Antibody substitutions at an acidic surface of muconolactone delta-isomerase

The surface this antibody Fv covers on muconolactone delta-isomerase from Sphingomonadaceae consists of a glutamate-rich helix, the loop following it, and parts of neighbouring strands and a second helix. Every structure and outcome here is a computed prediction, with no affinity measurement behind it.

Target: MDFMVEMEIGVPPDLDAETLADLTRRERERAVEIFEAGDFFQQVWVVPGQRSRIMICSAADAKELHETFQSLPAFPWCRFKVSPLIGQAPGAPICPVD

Starting Fv: VH: EVKLEESGGGLVQPGGSMKLSCAASGFTFSTYYMDWVRQSPEKGLEWVAEIRSRGSNYAIHYAESVKGRFTVSRDDSKSSVYLQMNSLRAEDTGIYYCSGGRFLYWGQGTLVTVSA VL: QVVLTQSPGIMSASPGEKVTITCSASSSVNTMYWFQQKPGTSPKLWIYSTDELRSGVPARFRGSGSGTSYSLTISRMEAEDAATYYCQQRSSYPITFGGGTKLEIK

The predicted pose of the binder on its target:
């Protein structure tokens, strides 16, 4: 299944520098692992001026999608809005009349 | 805990066939690329084959030395990957590792010996 | 096919010595990966994306390089670092490994 995902991140502003640096390192390592491991991340965009991402993700189902996001160290500070997607053949009407 | 477990290795005569299996658990198998890597004292680590995941249409790549003789496949419902080896040669002898997530996870290996 | 040539093939180092292992590619690659293997065990991803240490890898390890020239450095050799190290490229198929560098402790 394909999913469109909107993600925002907001870490606590009072994290000490050592804790924030460790979180950043672990997050980067896990993100690289997922990016390189296969095809979970189909496409990822930075949204200019925001601490957010728009993504197309592929997973077997919503449970696998959720578990993959849960594996990110920064997950507790992320908000995800997930839209499941159904493929449409080229040339099919955008607004079906009947 | 991630676990990869190879099986099906053993002794086989030149020209023979053998099928290796790898059972995976502890990770989201269906989105992970899976690879076979072999090791011998003469050649060290040698990549053999890769099968990609559903989002990449299960694309397959082989090392030139095994192309036409080996077939990699996967069954996502069983979290398993397979290597069918045909027309085996002495130089195919080695420890065969199953590896997942672009070499992030490795099994313990299974020994394949091709000897007359 | 990208051929990876590691140098040296075998080396020894005393505790506390700086160790450098090189990996030369026959054509330019974007990134290099390093694996550590001890006898009787499977390879372990040690350094990813050329210069990033995998979690649990001691800070004395460093990866560097670009294009056709890459290296793994240990700032101060320790007994537990004795192992065989392999470089790997996955920028193009076929995926290839270096021939390995066996690192021994004196």
């Amino acid at each position: 299944m394909d999913f469109m995902v909107e993600m925002e991140i907001g870490v606590p502003p009072d994290l000490d520098a050592e804790t924030l640096a460790d979180l950043t390192r672990r997050e980067r390592e896990r993100a690289v692992e997922i990016f390189e491991a296969g095809d979970f991340f189909q496409q990822v965009w930075v949204v200019p001026g925001q601490r957010s991402r728009i993504m197309i993700c592929s997973a077997a189902d919503a449970k696998e999608l959720h578990e993959t996001f849960q594996s990110l160290p920064a997950f507790p500070w992320c908000r995800f809005k997930v839209s499941p997607l159904i493929g449409q053949a080229p040339g099919a009407p955008i607004c079906p009349v009947d | 805990e991630v676990k990869l477990e190879e099986s099906g290795g053993g002794l086989v005569q030149p020209g023979g066939s053998m099928k290796l299996s790898c059972a995976a658990s502890g990770f989201t198998f269906s989105t992970y690329y899976m690879d076979w890597v072999r090791q011998s004292p003469e050649k060290g680590l040698e990549w053999v084959a890769e099968i990609r995941s559903r989002g990449s249409n299960y694309a397959i790549h082989y090392a030139e030395s095994v192309k036409g003789r080996f077939t990699v496949s996967r069954d996502d419902s069983k979290s398993s990957v397979y290597l069918q080896m045909n027309s085996l040669r002495a130089e195919d002898t080695g420890i065969y590792y199953c590896s997942g997530g672009r070499f992030l996870y490795w099994g313990q290996g299974t020994l394949v010996t091709v000897s007359a | 096919q990208v051929v990876l040539t590691q140098s040296p093939g075998i080396m020894s180092a005393s505790p506390g010595e700086k160790v450098t292992i090189t990996c030369s590619a026959s054509s330019s690659v974007n990134t290099m990966y390093w694996f550590q293997q001890k006898p009787g065990t499977s390879p372990k991803l040690w350094i990813y994306s050329t210069d990033e240490l995998r979690s649990g890898v001691p800070a004395r390890f460093r990866g560097s390089g670009s294009g056709t020239s890459y290296s793994l450095t240990i700032s101060r050799m320790e007994a537990e670092d004795a192992a065989t190290y392999y470089c790997q490229q996955r920028s193009s198929y076929p995926i290839t490994f270096g021939g390995g560098t066996k690192l021994e402790i004196k």

Numbering is sequential along each chain. Initially, the heavy-chain CDR-H1 and CDR-H2 loops surround target A37 to F40 and reach E64, while CDR-H3 and the light chain lie along the helix from R25 to E36.

Step 1, heavy-chain T28P/G55I, is predicted to strengthen binding and becomes the running best. Proline keeps threonine's contact with target E64. Isoleucine trades glycine's backbone hydrogen bond to target D39 for packing against D39 and S58, while heavy-chain Y33 gains a hydrogen bond to D39. A stiffer loop or added buried surface could explain the gain.

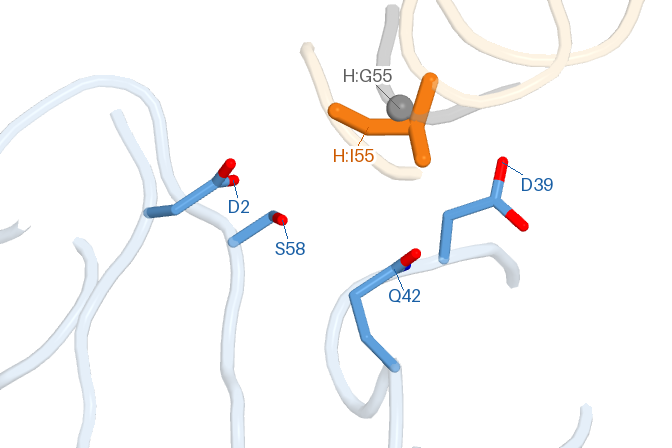
Heavy-chain G55I near target D39, Q42 and S58, with the old side chain gray, the new one orange and target residues blue, as in all close-ups. Only one of the repeated predictions is pictured each time, with dashes for its possible hydrogen bonds; the text goes by what most predictions agree on, which may be fewer bonds.

Step 2 combines heavy-chain S56R with light-chain Y33G/Y48W and is predicted to weaken binding sharply. Arginine forms a salt bridge with target D39, but glycine gives up tyrosine's hydrogen bond and packing with E36. Tryptophan shifts from target E29 and V32 to V32 and E33, and light-chain S55 loses its hydrogen bonds to E29. These losses along the helix probably outweigh the new charge pair.

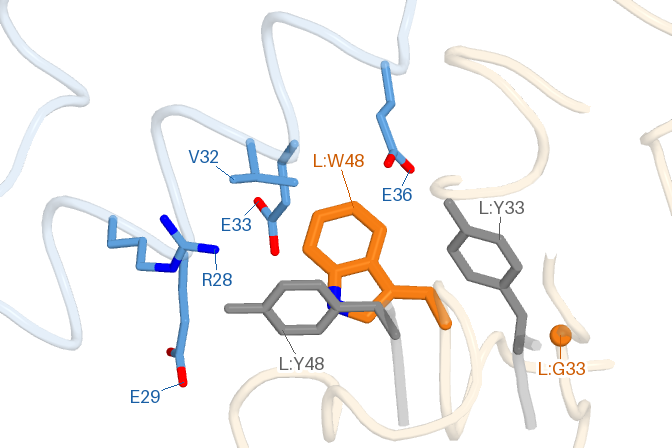
Light-chain Y48W and Y33G beside target E29, V32, E33 and E36.

In step 3, heavy-chain Y32F is predicted to stabilize the complex, and it is carried forward. Either ring rests against target A37, so removing the hydroxyl may simply suit that nonpolar spot. Heavy-chain T31 also regains a contact with target F40, and heavy-chain Y105 gains a hydrogen bond to target R30.

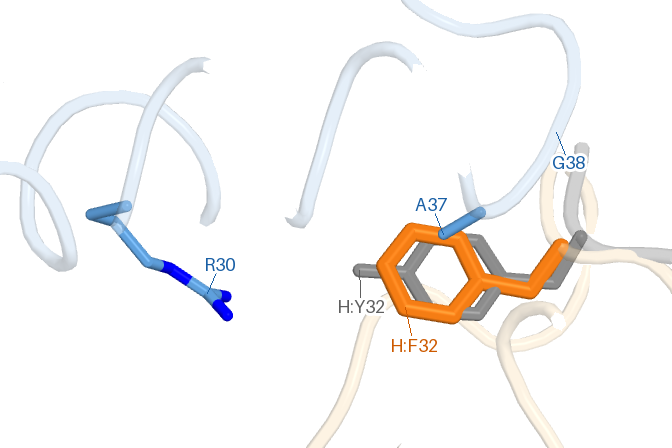
Heavy-chain Y32F with target R30, A37 and G38.

Step 4, heavy-chain T31S/S53A with light-chain R90K, is predicted to be beneficial, and all three join the running best. S31 keeps its backbone hydrogen bond to target D39, K90 keeps the salt bridge to E36, and A53 touches D39 where serine hydrogen-bonded to it. Heavy-chain R54 gains a salt bridge to target D2 and a hydrogen bond to the M1 backbone. Smaller side chains may let the loops settle closer, though no substitution can be credited alone.

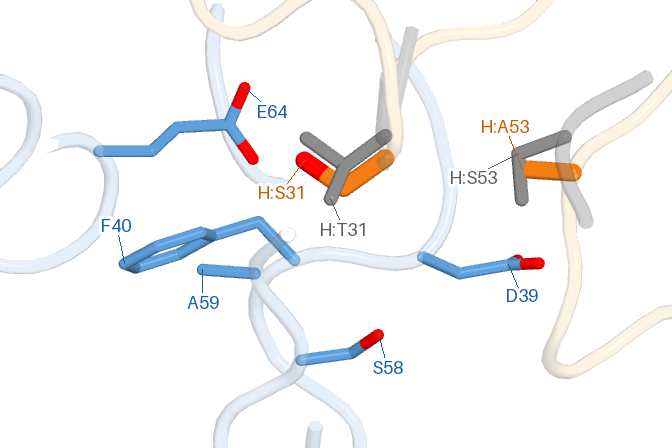
Heavy-chain T31S and S53A near target D39, F40 and S58.

Heavy-chain P28R, step 5, is predicted to destabilize the complex severely. Proline sits against target E64 and T68, whereas the arginine variant cannot be placed reliably. Despite the nearby acid, a long, flexible side chain may fit this spot poorly.

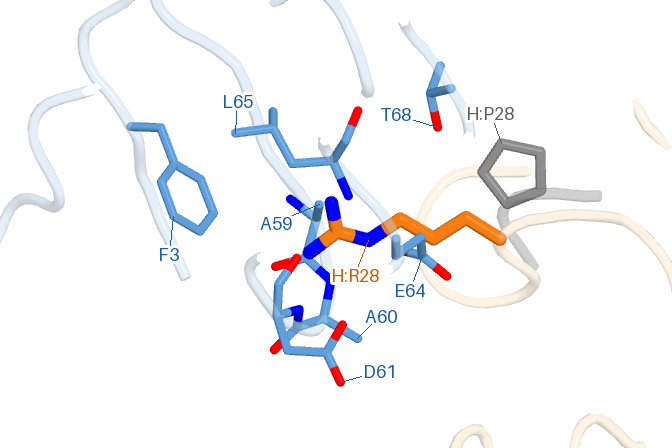
Heavy-chain P28R overlaid on the earlier design's pose, near target D61, E64 and T68.

Step 6 is the reversion heavy-chain P28T, which is predicted to diminish binding. Threonine still touches target E64 and hydrogen-bonds to T68. Proline's advantage may therefore lie in holding the loop's shape, which an extra polar contact does not replace.

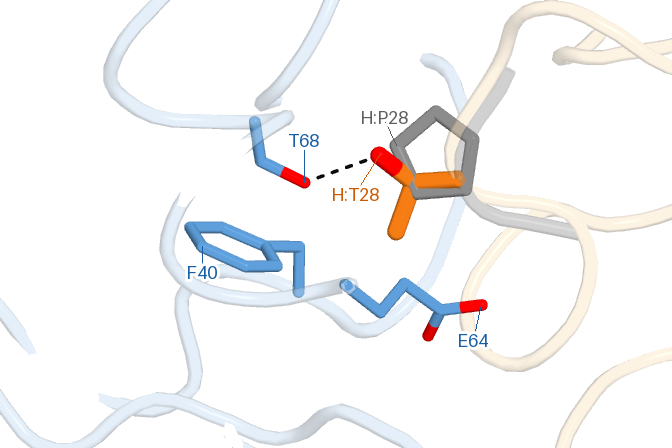
Heavy-chain P28T with target F40, E64 and T68.

Pairing heavy-chain P28T with light-chain E52Y in step 7 is predicted to be strongly deleterious. Threonine again bonds to target T68. Tyrosine lies against target R28 and hydrogen-bonds to it, where glutamate by now only grazed it. The drop exceeds that of P28T alone, suggesting that tyrosine adds a cost, although its contacts do not show why.

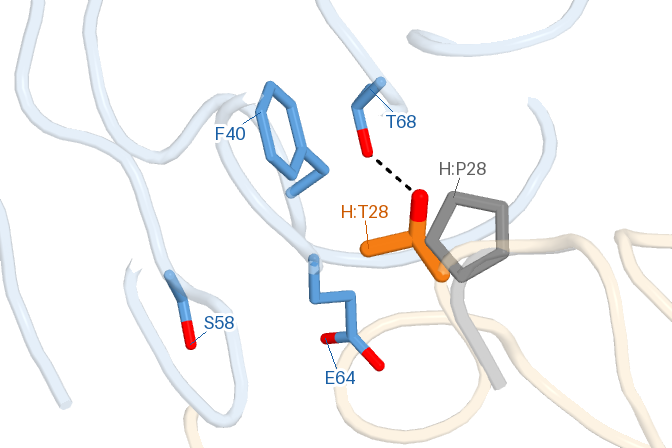
Heavy-chain P28T near target F40, S58, E64 and T68.

Step 8, heavy-chain Y33D/A53T/R102P, is predicted to weaken binding greatly, leaving no dependable pose. Y33 had hydrogen-bonded to target D39 and the A37 backbone, A53 had touched D39, and R102 had covered E36 and A37. Aspartate would bring negative charge toward D39, and proline could distort CDR-H3, but neither effect is isolated.

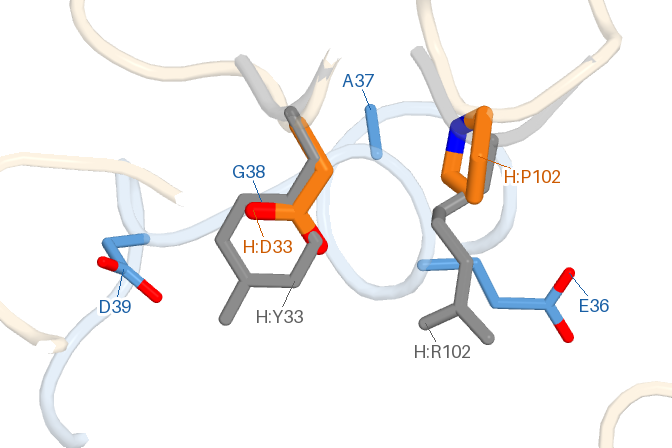
Heavy-chain Y33D and R102P overlaid on the earlier design's pose, beside target E36 to D39.

With heavy-chain A53R/R54K, step 9 is predicted to destabilize the complex substantially. R53 makes a salt bridge with target D39 and K54 makes one with D61, but the binder shifts. The links from position 54 to target M1, D2 and S58 disappear, and heavy-chain P28 leaves E64 and T68. The new charge pairs seem to come at the expense of the overall fit.

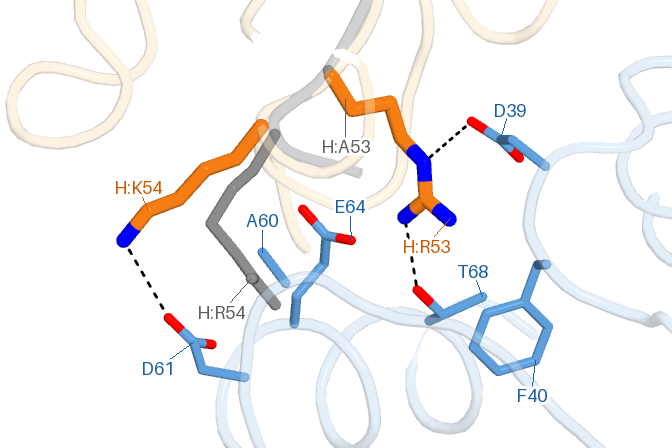
Heavy-chain R54K and A53R near target D39, D61, E64 and T68, with the old binder overlaid on the new pose.

Step 10 brings heavy-chain S30V/F32L, predicted to diminish binding markedly. Valine still touches target A60 but lacks serine's hydroxyl, and the hydrogen bonds to E64 and the A60 backbone are lost. Leucine still meets target A37, perhaps less snugly than a flat ring, and heavy-chain P28 loses touch with T68.

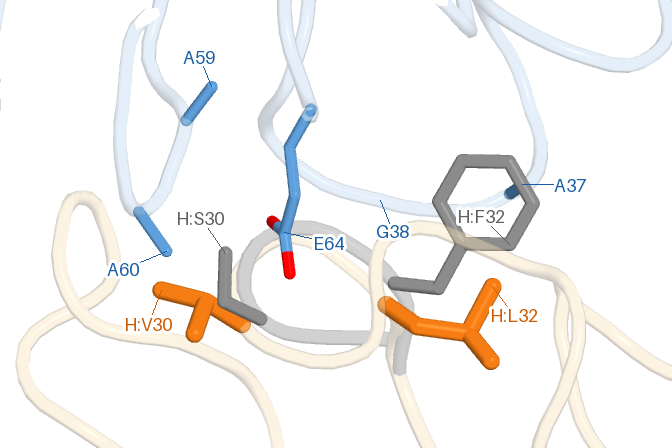
Heavy-chain S30V and F32L near target A37, A60 and E64.

Heavy-chain F32R/L104T, in step 11, is predicted to be highly deleterious, and the modelled placement becomes uncertain. F32 had rested on target A37 and L104 on E33. Both substitutions replace hydrophobic side chains with polar ones, plausibly undoing the packing against the helix.

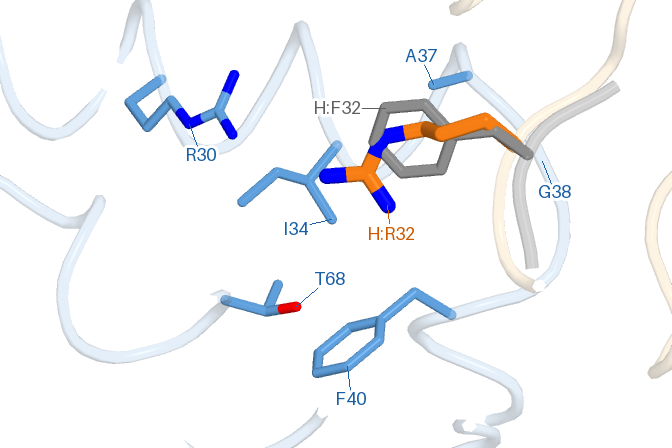
Heavy-chain F32R overlaid on the earlier design's pose, near target R30, I34 and A37.

Step 12, heavy-chain S56M/R102K with light-chain S55G, is predicted to weaken binding. Lysine preserves arginine's contacts with target E36 and A37. Methionine and glycine keep the backbone hydrogen bonds to target D39 and E29 respectively, but lose those made by the serine hydroxyls, and heavy-chain Y33 no longer bonds to D39. Leaving these carboxylates with fewer partners is the likely cost.

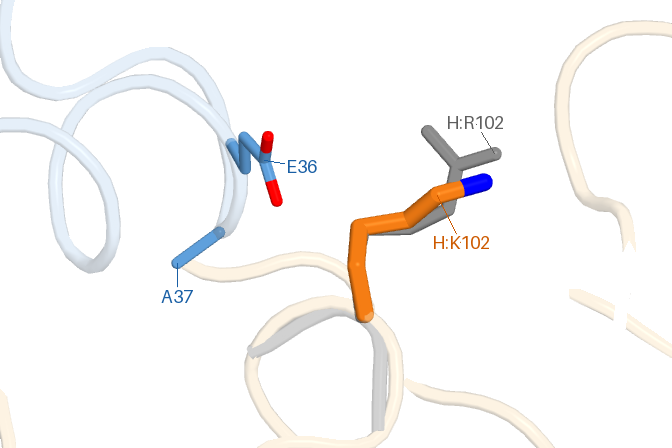
Heavy-chain R102K beside target E36 and A37.

In step 13, heavy-chain F32M/A53F/R54Y is predicted to destabilize the complex badly, and no trustworthy pose emerges. Methionine replaces the ring on target A37, phenylalanine could crowd D39 where alanine fitted, and tyrosine cannot reproduce arginine's salt bridge to D2. Any of these could contribute.

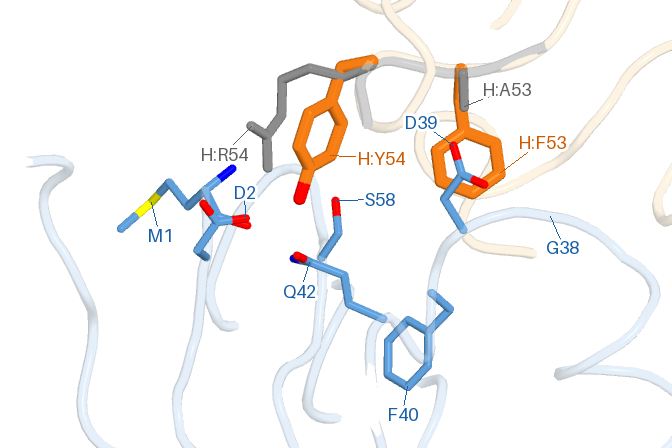
Heavy-chain R54Y and A53F overlaid on the earlier design's pose, near target M1, D2, D39 and S58.

For step 14, heavy-chain F29Y/S31A/G101R, the prediction is much weaker binding, with the binder's position unresolved. F29 and G101 had only brushed target E64 and A37 respectively, while S31 met D39 and F40. Arginine may not fit in glycine's space, and tyrosine may disturb CDR-H1, but the contacts cannot settle the cause.

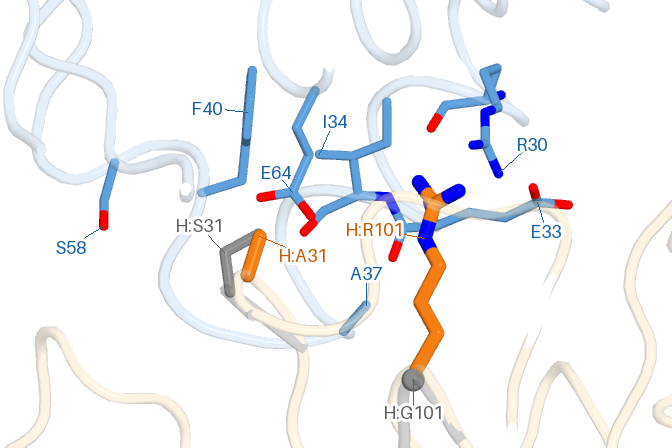
Heavy-chain S31A and G101R overlaid on the earlier design's pose, near target E33, A37 and F40.

Step 15 combines heavy-chain F32Y/R54K with light-chain Y48F and is predicted to diminish binding steeply. Y32 still touches target A37, though it reverses step 3, and F48 still covers E29 and V32. Lysine retains none of arginine's links to target M1, D2 and S58, and heavy-chain S30 loses A60. Charge alone apparently cannot replace arginine's reach and branched hydrogen-bonding group.

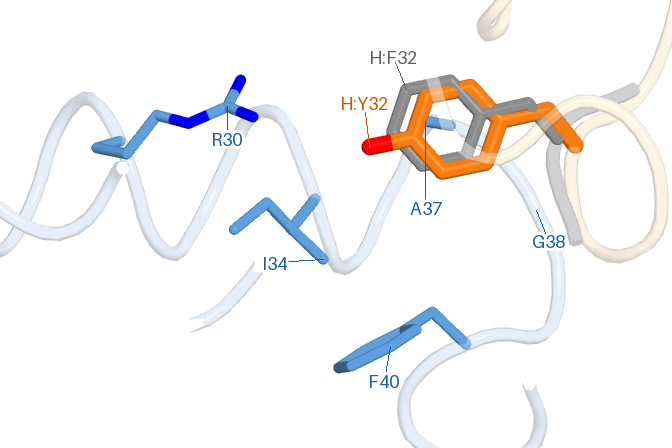
Heavy-chain F32Y with target I34, A37, G38 and F40.

The best design overall is the one from step 4, carrying heavy-chain T28P/T31S/Y32F/S53A/G55I and light-chain R90K. It is predicted to bind far more strongly than the start, with a confidently modelled interface.

Final Fv: VH: EVKLEESGGGLVQPGGSMKLSCAASGFPFSSFYMDWVRQSPEKGLEWVAEIRARISNYAIHYAESVKGRFTVSRDDSKSSVYLQMNSLRAEDTGIYYCSGGRFLYWGQGTLVTVSA VL: QVVLTQSPGIMSASPGEKVTITCSASSSVNTMYWFQQKPGTSPKLWIYSTDELRSGVPARFRGSGSGTSYSLTISRMEAEDAATYYCQQKSSYPITFGGGTKLEIK

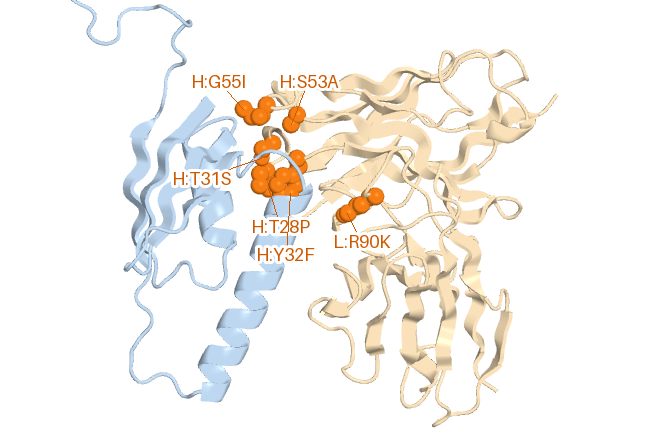
The whole final complex, with the target pale blue, the binder pale orange and side chains that differ from the start as orange spheres.

For this target, the predictions favor a close fit around the loop at D39, with heavy-chain Y33 and S56 as hydrogen-bond partners, a small residue at 53 and isoleucine alongside at 55. On the heavy chain they also favor proline at 28 against target E64 and T68, serine at 30 for A60 and E64, phenylalanine at 32 on A37, and arginine at 54 reaching D2. Along the target helix, the preferred design has light-chain Y33 and K90 on E36, light-chain Y48 and S55 on E29, and heavy-chain L104 on E33.

The predictions argue against bulk at heavy-chain 53, removing hydroxyls that serve target carboxylates, and adding arginine merely because the surface is acidic. Only the preferences at heavy-chain 28 and 32 rest on single substitutions; the others are inferred from combinations and modelled contacts.